User: The target is a (2Fe-2S)-binding protein from Micrococcales.

Target sequence: MSSVNINVTDESGETRPAEWNEDQTLLDTLLANGFPVLATCGGNASCATCHTYIDPEHIEASGERTEAEADLLLMLDDVATENSRLACQTEYSVEMDGATVTLKAGM

Starting minibinder sequence: NLLARVKDSFLRRYARVAERTIDRIFDEGGSVRLARRFLDFALYDLRRIVRARGSPRLEREAVIVEEFIRRAFLRRALQ

Computed backbone of the complex, before any changes:
């Protein structure tokens, strides 16, 4: 089974490594490692509580936003950036190895 | 016709995105419970954004958007 290691920075600024396995979305990985993410809609792209920032060097490796994701990020106009992804919509890629993912406080 | 009373472009977009998301949840076979969780999120998120901006005009128009979103939910939930 393939995996990569990412660096997760929480809202307090503390950074911890996490192993992201090929069968997990980013949300699955964050939850499995005990990070404080809100997944109010259960990962169905029906809310924006799993919002994260991907570092600029890895945003393209994180893939393209889904249509549902893009809609929800419009609702977060005050905080969303070009580096924003919803963790539940962010699929595994070997090119994410070494990426830094920054958590936004839940809404 | 509620959105005709909303002039702010962000609020108009917000209302339409929320409506589109509610419709998608139901069109894809989602439960009323799931759609209700989205409604609660959208109303909370809208209020948070509008309060942070501190504009009385935005607050007045946001009330209209809230009603629009509630009606979009009810229109599908009561079928």
């Amino acid at each position: 089974m393939s995996s990569v290691n990412i660096n997760v920075t929480d809202e307090s600024g503390e950074t911890r490594p996490a192993e992201w396995n090929e069968d997990q979305t980013l949300l699955d990985t964050l939850l499995a490692n005990g990070f404080p993410v809100l997944a109010t809609c259960g990962g169905n792209a029906s809310c924006a509580t799993c919002h994260t920032y991907i570092d600029p060097e890895h945003i393209e490796a994180s893939g393209e936003r889904t249509e549902a994701e893009a809609d929800l990020l419009l609702m977060l106009d005050d905080v969303a950036t070009e580096n924003s992804r919803l963790a539940c919509q962010t699929e595994y890629s070997v090119e994410m190895d070494g990426a830094t993912v920054t958590l936004k406080a839940g809404m | 016709n509620l959105l005709a009373r909303v002039k702010d472009s962000f609020l108009r977009r917000y209302a339409r995105v929320a409506e589109r998301t509610i419709d998608r949840i139901f069109d894809e076979g989602g439960s009323v419970r799931l759609a209700r969780r989205f409604l609660d999120f959208a109303l909370y998120d809208l209020r948070r954004i509008v309060r942070a901006r501190g504009s009385p005009r935005l607050e007045r128009e946001a009330v209209i958007v809230e009603e629009f979103i509630r009606r979009a939910f009810l229109r599908r939930a009561l079928q």

Expert: All structures and changes in binding described here are computed, not measured.

User: Does I to K at position 49 reduce the binder's affinity for the target?

Expert: No, predicted affinity seems steady, so I49 stays. On helix 2, it only grazes target M75 and D78. Lysine hydrogen-bonds to the M75 backbone and forms a salt bridge with target D77, but these contacts bring no evident gain.

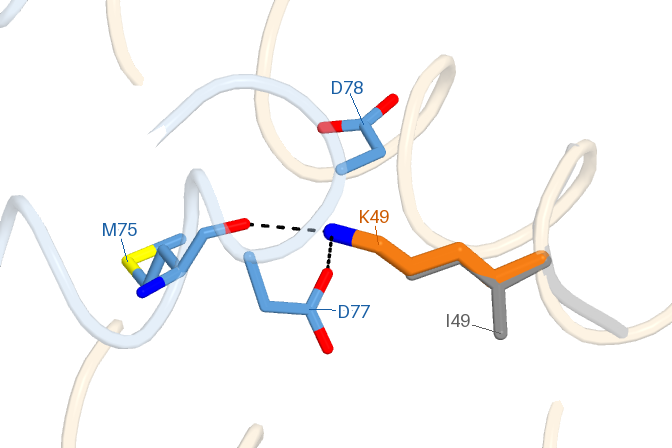
I to K at position 49, with the old side chain (gray) overlaid on the new (orange) beside target M75, D77 and D78 (blue). Dashes in these pictures mark polar contacts in a single prediction; only those that persist from model to model count as bonds in the text.

User: Does R to E at position 37 favour binding or disfavour it?

Expert: Neither, the prediction suggests, and R37 remains. This helix 2 arginine hydrogen-bonds to the backbone of target T40. Glutamate rests against T40 instead, while binder R13 gains contact with target L74, perhaps compensating.

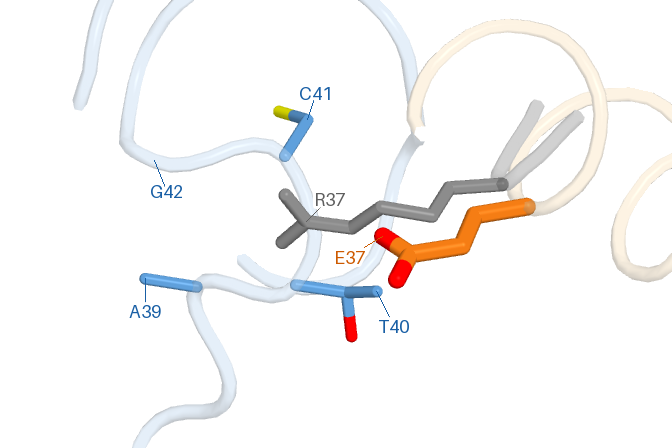
R to E at position 37, near target T40 and C41.

User: How does binding shift, if at all, with F to S at position 41 and R to N at position 48?

Expert: Predicted binding shifts sharply downward. On helix 2, F41 lies against target C47 and A48, while R48 pairs with target D78 and touches M107. The candidate cannot be placed reliably, and either the lost ring or the lost charge could be responsible.

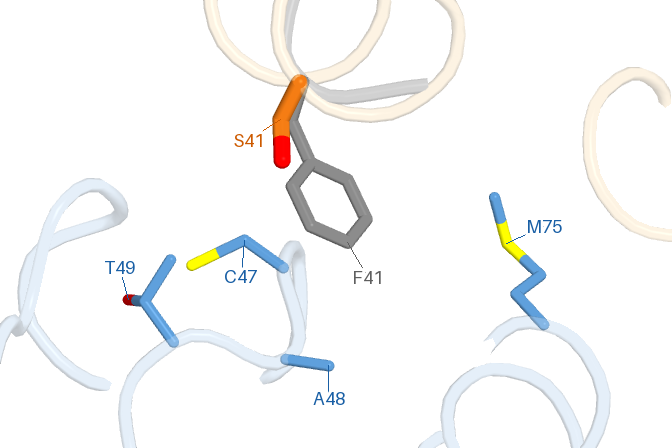
F to S at position 41, overlaid on the earlier pose near target C47 and A48.

User: Does F to W at position 41 reduce affinity?

Expert: No, predicted affinity increases, making this the best design so far. Tryptophan keeps the contacts with target C47 and A48 and also reaches M75. Its larger ring probably covers this nonpolar patch more fully.

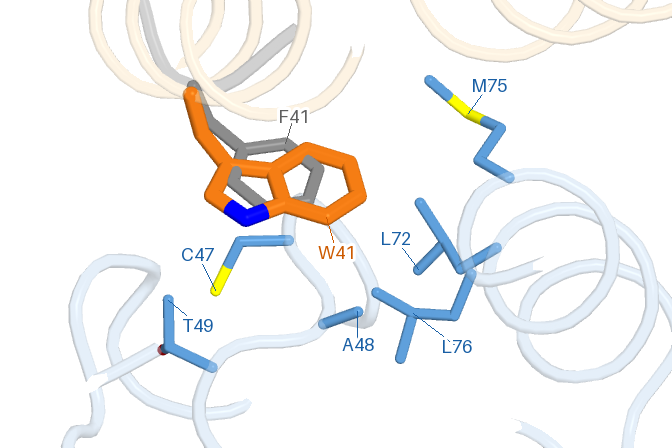
F to W at position 41, near target C47, A48 and M75.

User: With W41 carried forward, does Y to R at position 14 favour binding or disfavour it?

Expert: It strongly disfavours predicted binding. Y14, on helix 1, leans on target M75. Arginine keeps that contact, bonds to the M75 backbone and pairs with target D77. Elsewhere, binder I49 gains target D78 and binder L34 loses target S46. These contacts do not readily explain so large a drop.

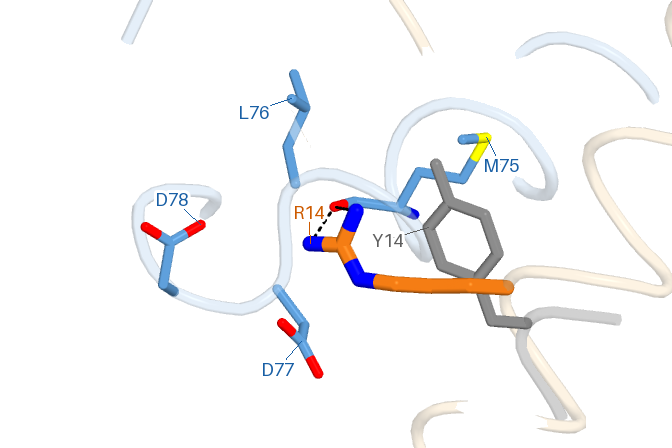
Y to R at position 14, near target M75 and D77.

User: Can you tell me how binding shifts with R to D at position 13 and F to L at position 38?

Expert: It is predicted to fall steeply, with no dependable bound structure. Binder R13 only brushes target L74, whereas F38, on helix 2, sits against target S46, L72 and M75. Leucine may fill that space poorly, though the charge reversal could also matter.

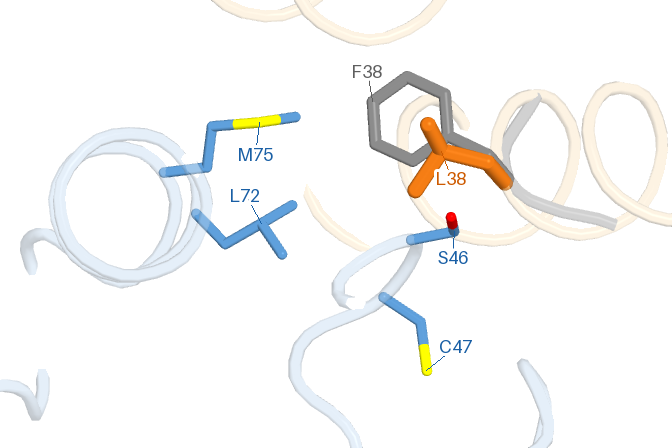
F to L at position 38, overlaid on the earlier pose near target S46, L72 and M75.

User: Do L to F at position 34 and A to Y at position 42 reduce affinity?

Expert: Yes, computed affinity drops greatly. On helix 2, L34 touches target C41 and S46, and A42 just reaches target M75. The new arrangement is uncertain, but either larger side chain might crowd the interface.

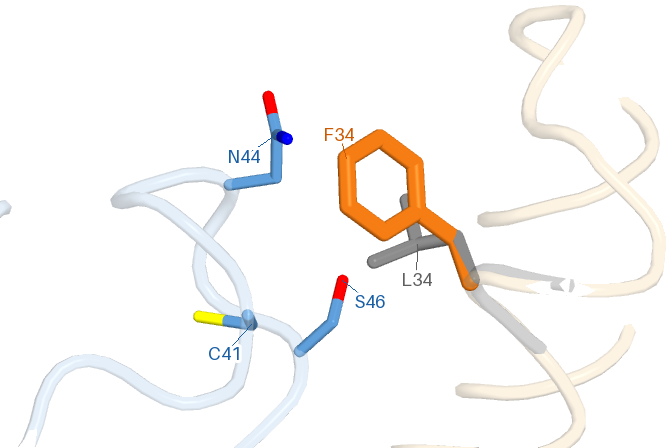
L to F at position 34, overlaid on the earlier pose near target C41 and S46.

User: Do T to M at position 21 and W to E at position 41 help binding or hinder it?

Expert: They severely hinder modelled binding, leaving no trustworthy placement. Binder T21 skims target D71 and L72, while W41 covers target C47, A48 and M75. A charge on that nonpolar patch is plausibly costly, but methionine may contribute too.

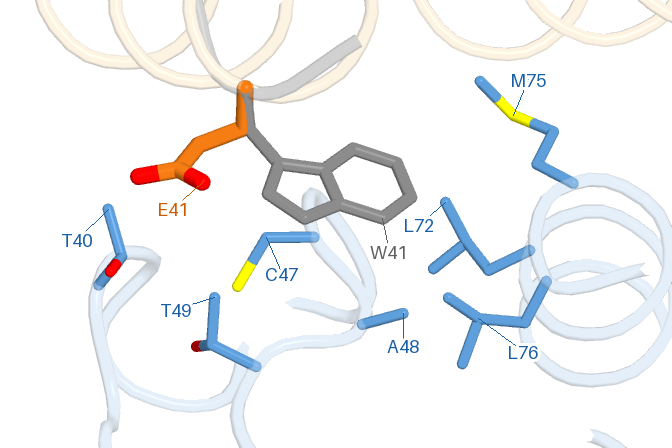
W to E at position 41, overlaid on the earlier pose near target C47, A48 and M75.

User: How does binding move, if at all, with R to Y at position 20 and I to K at position 49?

Expert: It moves far downward in the prediction, and the new contacts are unresolved. Tyrosine cannot keep the salt bridge from R20, on helix 1, to target D71. That loss is the likelier cause, since K49 alone is neutral in the starting design, but neither replacement is isolated here.

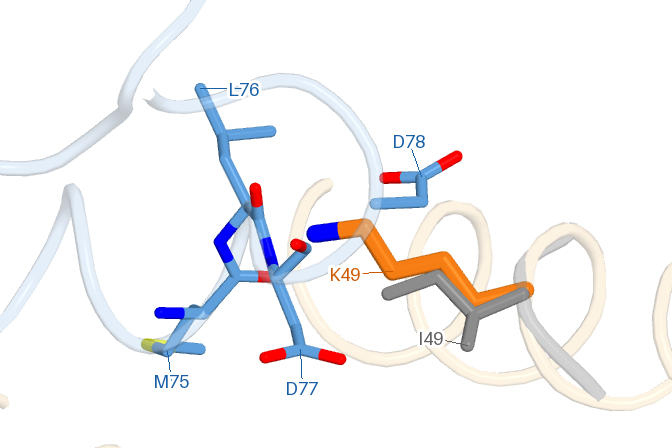
I to K at position 49, overlaid on the earlier pose near target D77 and D78.

User: Does W to I at position 41 lower affinity?

Expert: Yes, expected affinity is much lower, and no reliable complex emerges. Isoleucine is nonpolar but probably too short to span target C47, A48 and M75 as tryptophan does. The position appears to need a broad aromatic ring.

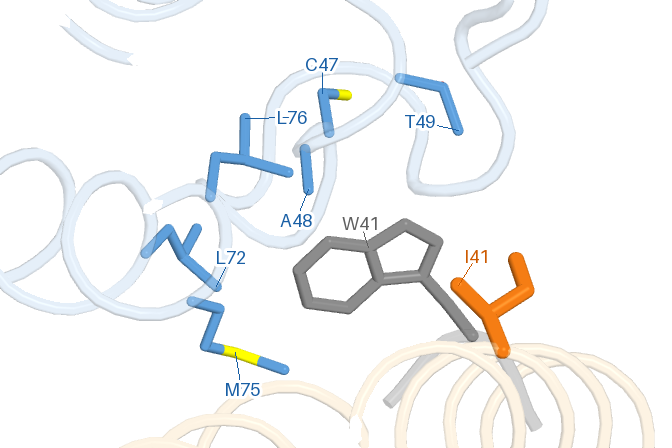
W to I at position 41, near target C47, A48 and M75.

User: Does R to V at position 24 favour binding or disfavour it?

Expert: It heavily disfavours predicted binding. R24, on helix 1, hydrogen-bonds to the backbone of target N44 and A45 and lies against A45 and A68. The candidate's placement is unclear, but valine has neither that reach nor side-chain hydrogen-bond donors.

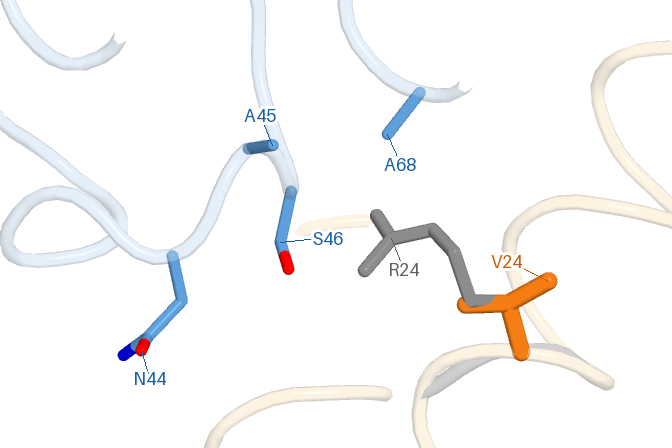
R to V at position 24, overlaid on the earlier pose near target N44, A45 and A68.

User: What shift, if any, comes with A to V at position 18 and L to Y at position 34?

Expert: Computed binding falls a long way, without a credible docking arrangement. Binder A18 grazes target M75, and L34 meets target C41 and S46. Both candidates with a ring at position 34 fare badly, suggesting limited room, although each carries another enlargement.

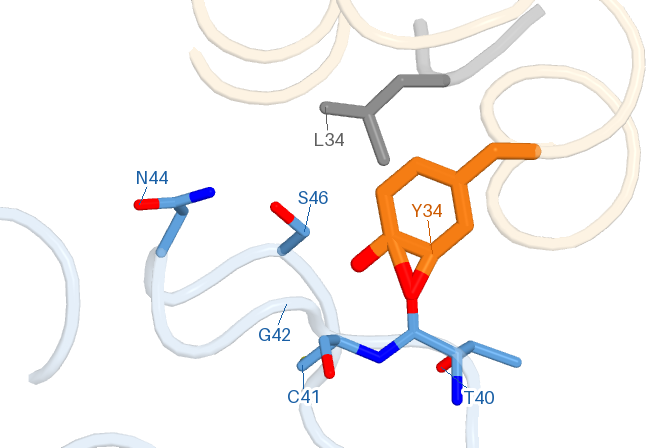
L to Y at position 34, near target C41, N44 and S46.

User: Does G to Q at position 29 reduce affinity?

Expert: No, predicted affinity rises, and Q29 joins W41 in the best design so far. The helix 1 glycine has no consistent target contact, and glutamine only brushes target N44. The benefit may be indirect, as binder R13 and V17 gain contact with target L74, and W41 with target L72.

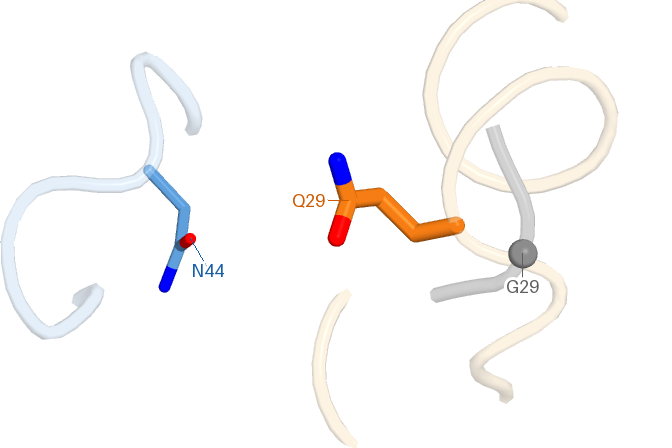
G to Q at position 29, near target N44.

User: Does F to Y at position 38 help binding or hurt it?

Expert: It hurts modelled binding badly. F38 contacts target S46, L72 and M75, but tyrosine retains only M75. Binder V17 also loses target L74, and binder L34 loses target N44 and S46. The added hydroxyl may fit poorly in a snug, largely nonpolar site.

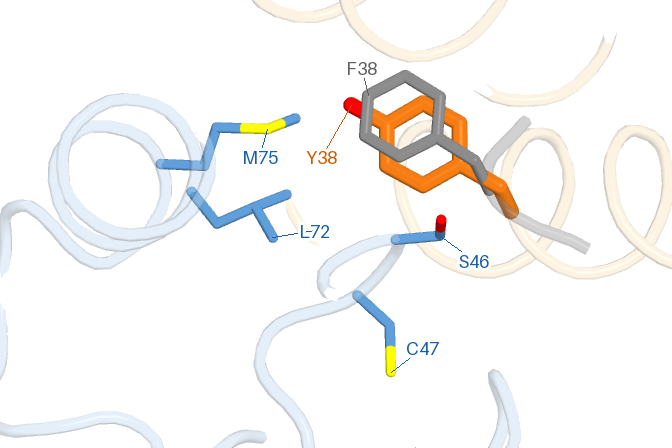
F to Y at position 38, near target S46, L72 and M75.

User: How does binding shift, if at all, with V to A at position 17 and I to K at position 49?

Expert: Predicted binding shifts upward, and both replacements enter the best design so far. On helix 1, alanine keeps valine's contacts with target D71 and M75 but gives up L74. Where isoleucine hardly reaches the target, K49 bonds to the M75 backbone and forms salt bridges with D77 and D78. Binder Q29 now engages target N44 and S46 as L34 releases them, while binder R37 gains packing with target T40 and W41 loses target C47. The smaller alanine may let the binder settle differently, but the gain belongs to the pair.

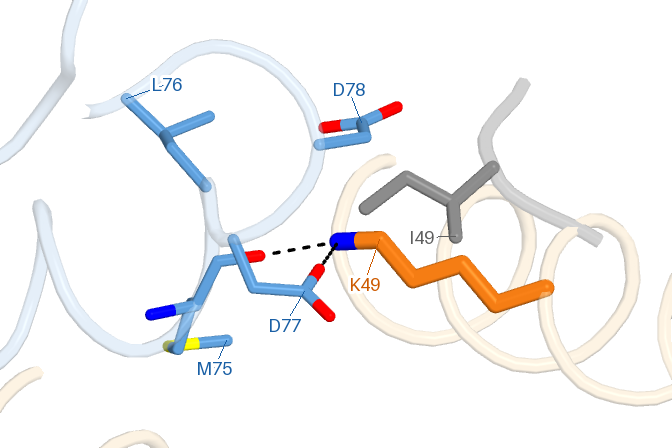
I to K at position 49, near target M75, D77 and D78.

User: Does K to T at position 49 reduce affinity?

Expert: Yes, predicted affinity decreases. Short, uncharged threonine merely grazes target D77, losing the salt bridges and the bond to the target's M75 backbone. Lysine thus appears useful in this setting, despite making no difference in the starting design.

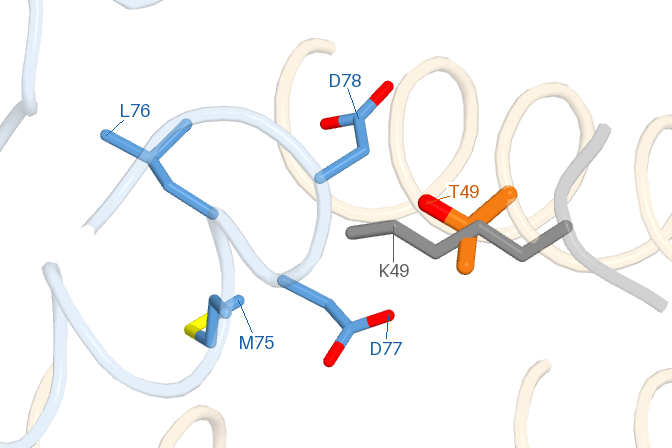
K to T at position 49, near target M75, D77 and D78.

User: Does A to H at position 17 favour binding or disfavour it?

Expert: It greatly disfavours computed binding, and the binder's position becomes uncertain. A17 sits against target D71 and M75, in a space that accepts alanine or valine but may be too tight for a ring.

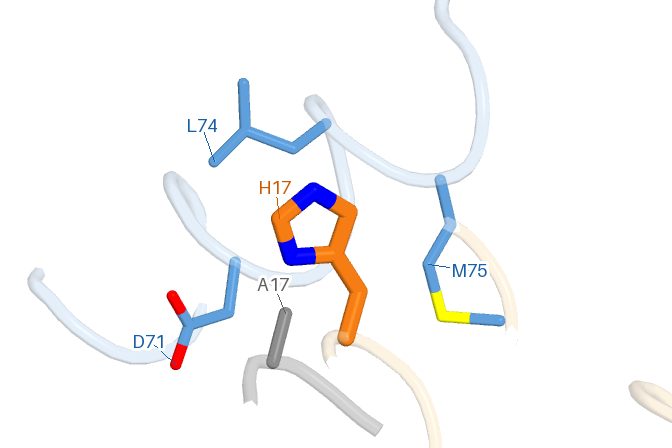
A to H at position 17, near target D71, L74 and M75.

User: Can you say how binding shifts with K to I at position 49 and E to R at position 67?

Expert: It shifts steeply downward in the prediction. Isoleucine only skims target M75 and D77, giving up lysine's hydrogen bond and salt bridges. Binder position 67, on helix 3, has no lasting target contact with either residue. Losing lysine probably matters, though an indirect effect of R67 cannot be excluded.

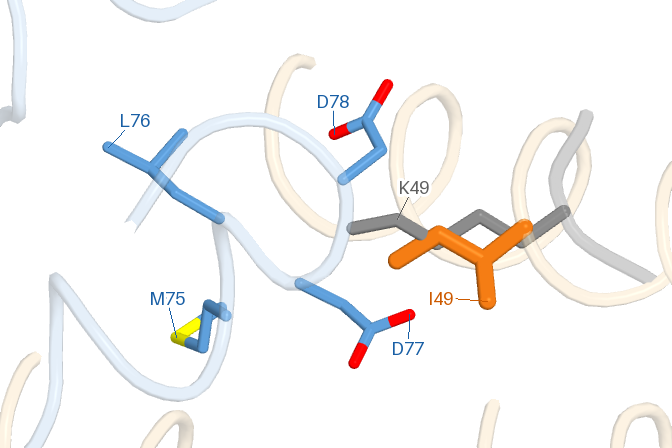
K to I at position 49, near target M75, D77 and D78.

User: Which design is best overall, and what does this target want from a binder?

Expert: The best combines V to A at position 17, G to Q at position 29, F to W at position 41 and I to K at position 49. It is predicted to bind far better than the start, with a confidently modelled interface.

Final sequence: NLLARVKDSFLRRYARAAERTIDRIFDEQGSVRLARRFLDWALYDLRRKVRARGSPRLEREAVIVEEFIRRAFLRRALQ

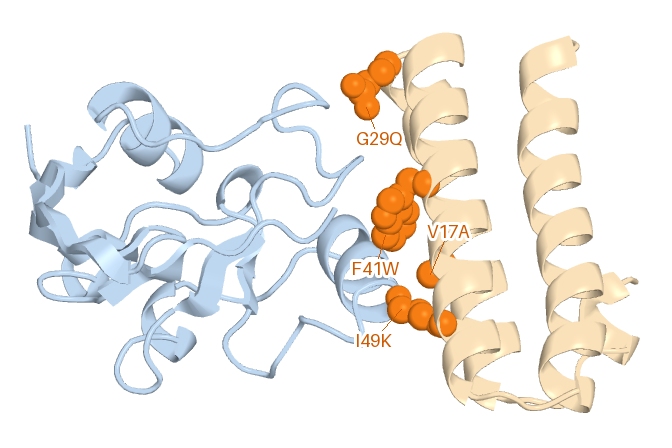
The final complex, with the target pale blue, the binder pale orange and side chains that differ from the start as orange spheres.

The predictions favour nonpolar packing around target M75, supplied by binder Y14, A17, A18, F38 and W41, with W41 also reaching target L76 and M107 in the final design. Among the residues compared, they prefer tyrosine at position 14, a small side chain at 17, phenylalanine at 38 and tryptophan at 41.

Around that centre, they favour long, positive side chains facing the target's aspartates: binder R20 and R24 at D71, R48 at D78, R53 at D77, and K49 at both D77 and D78. Binder Q29 adds hydrogen bonds to target loop residues N44 and S46.

They argue against arginine at binder position 14, histidine at 17, a hydroxyl on the ring at 38, losing the ring at 41, and short, uncharged residues at 24 or 49. Extra bulk at 34 also looks risky, though that evidence comes only from paired replacements.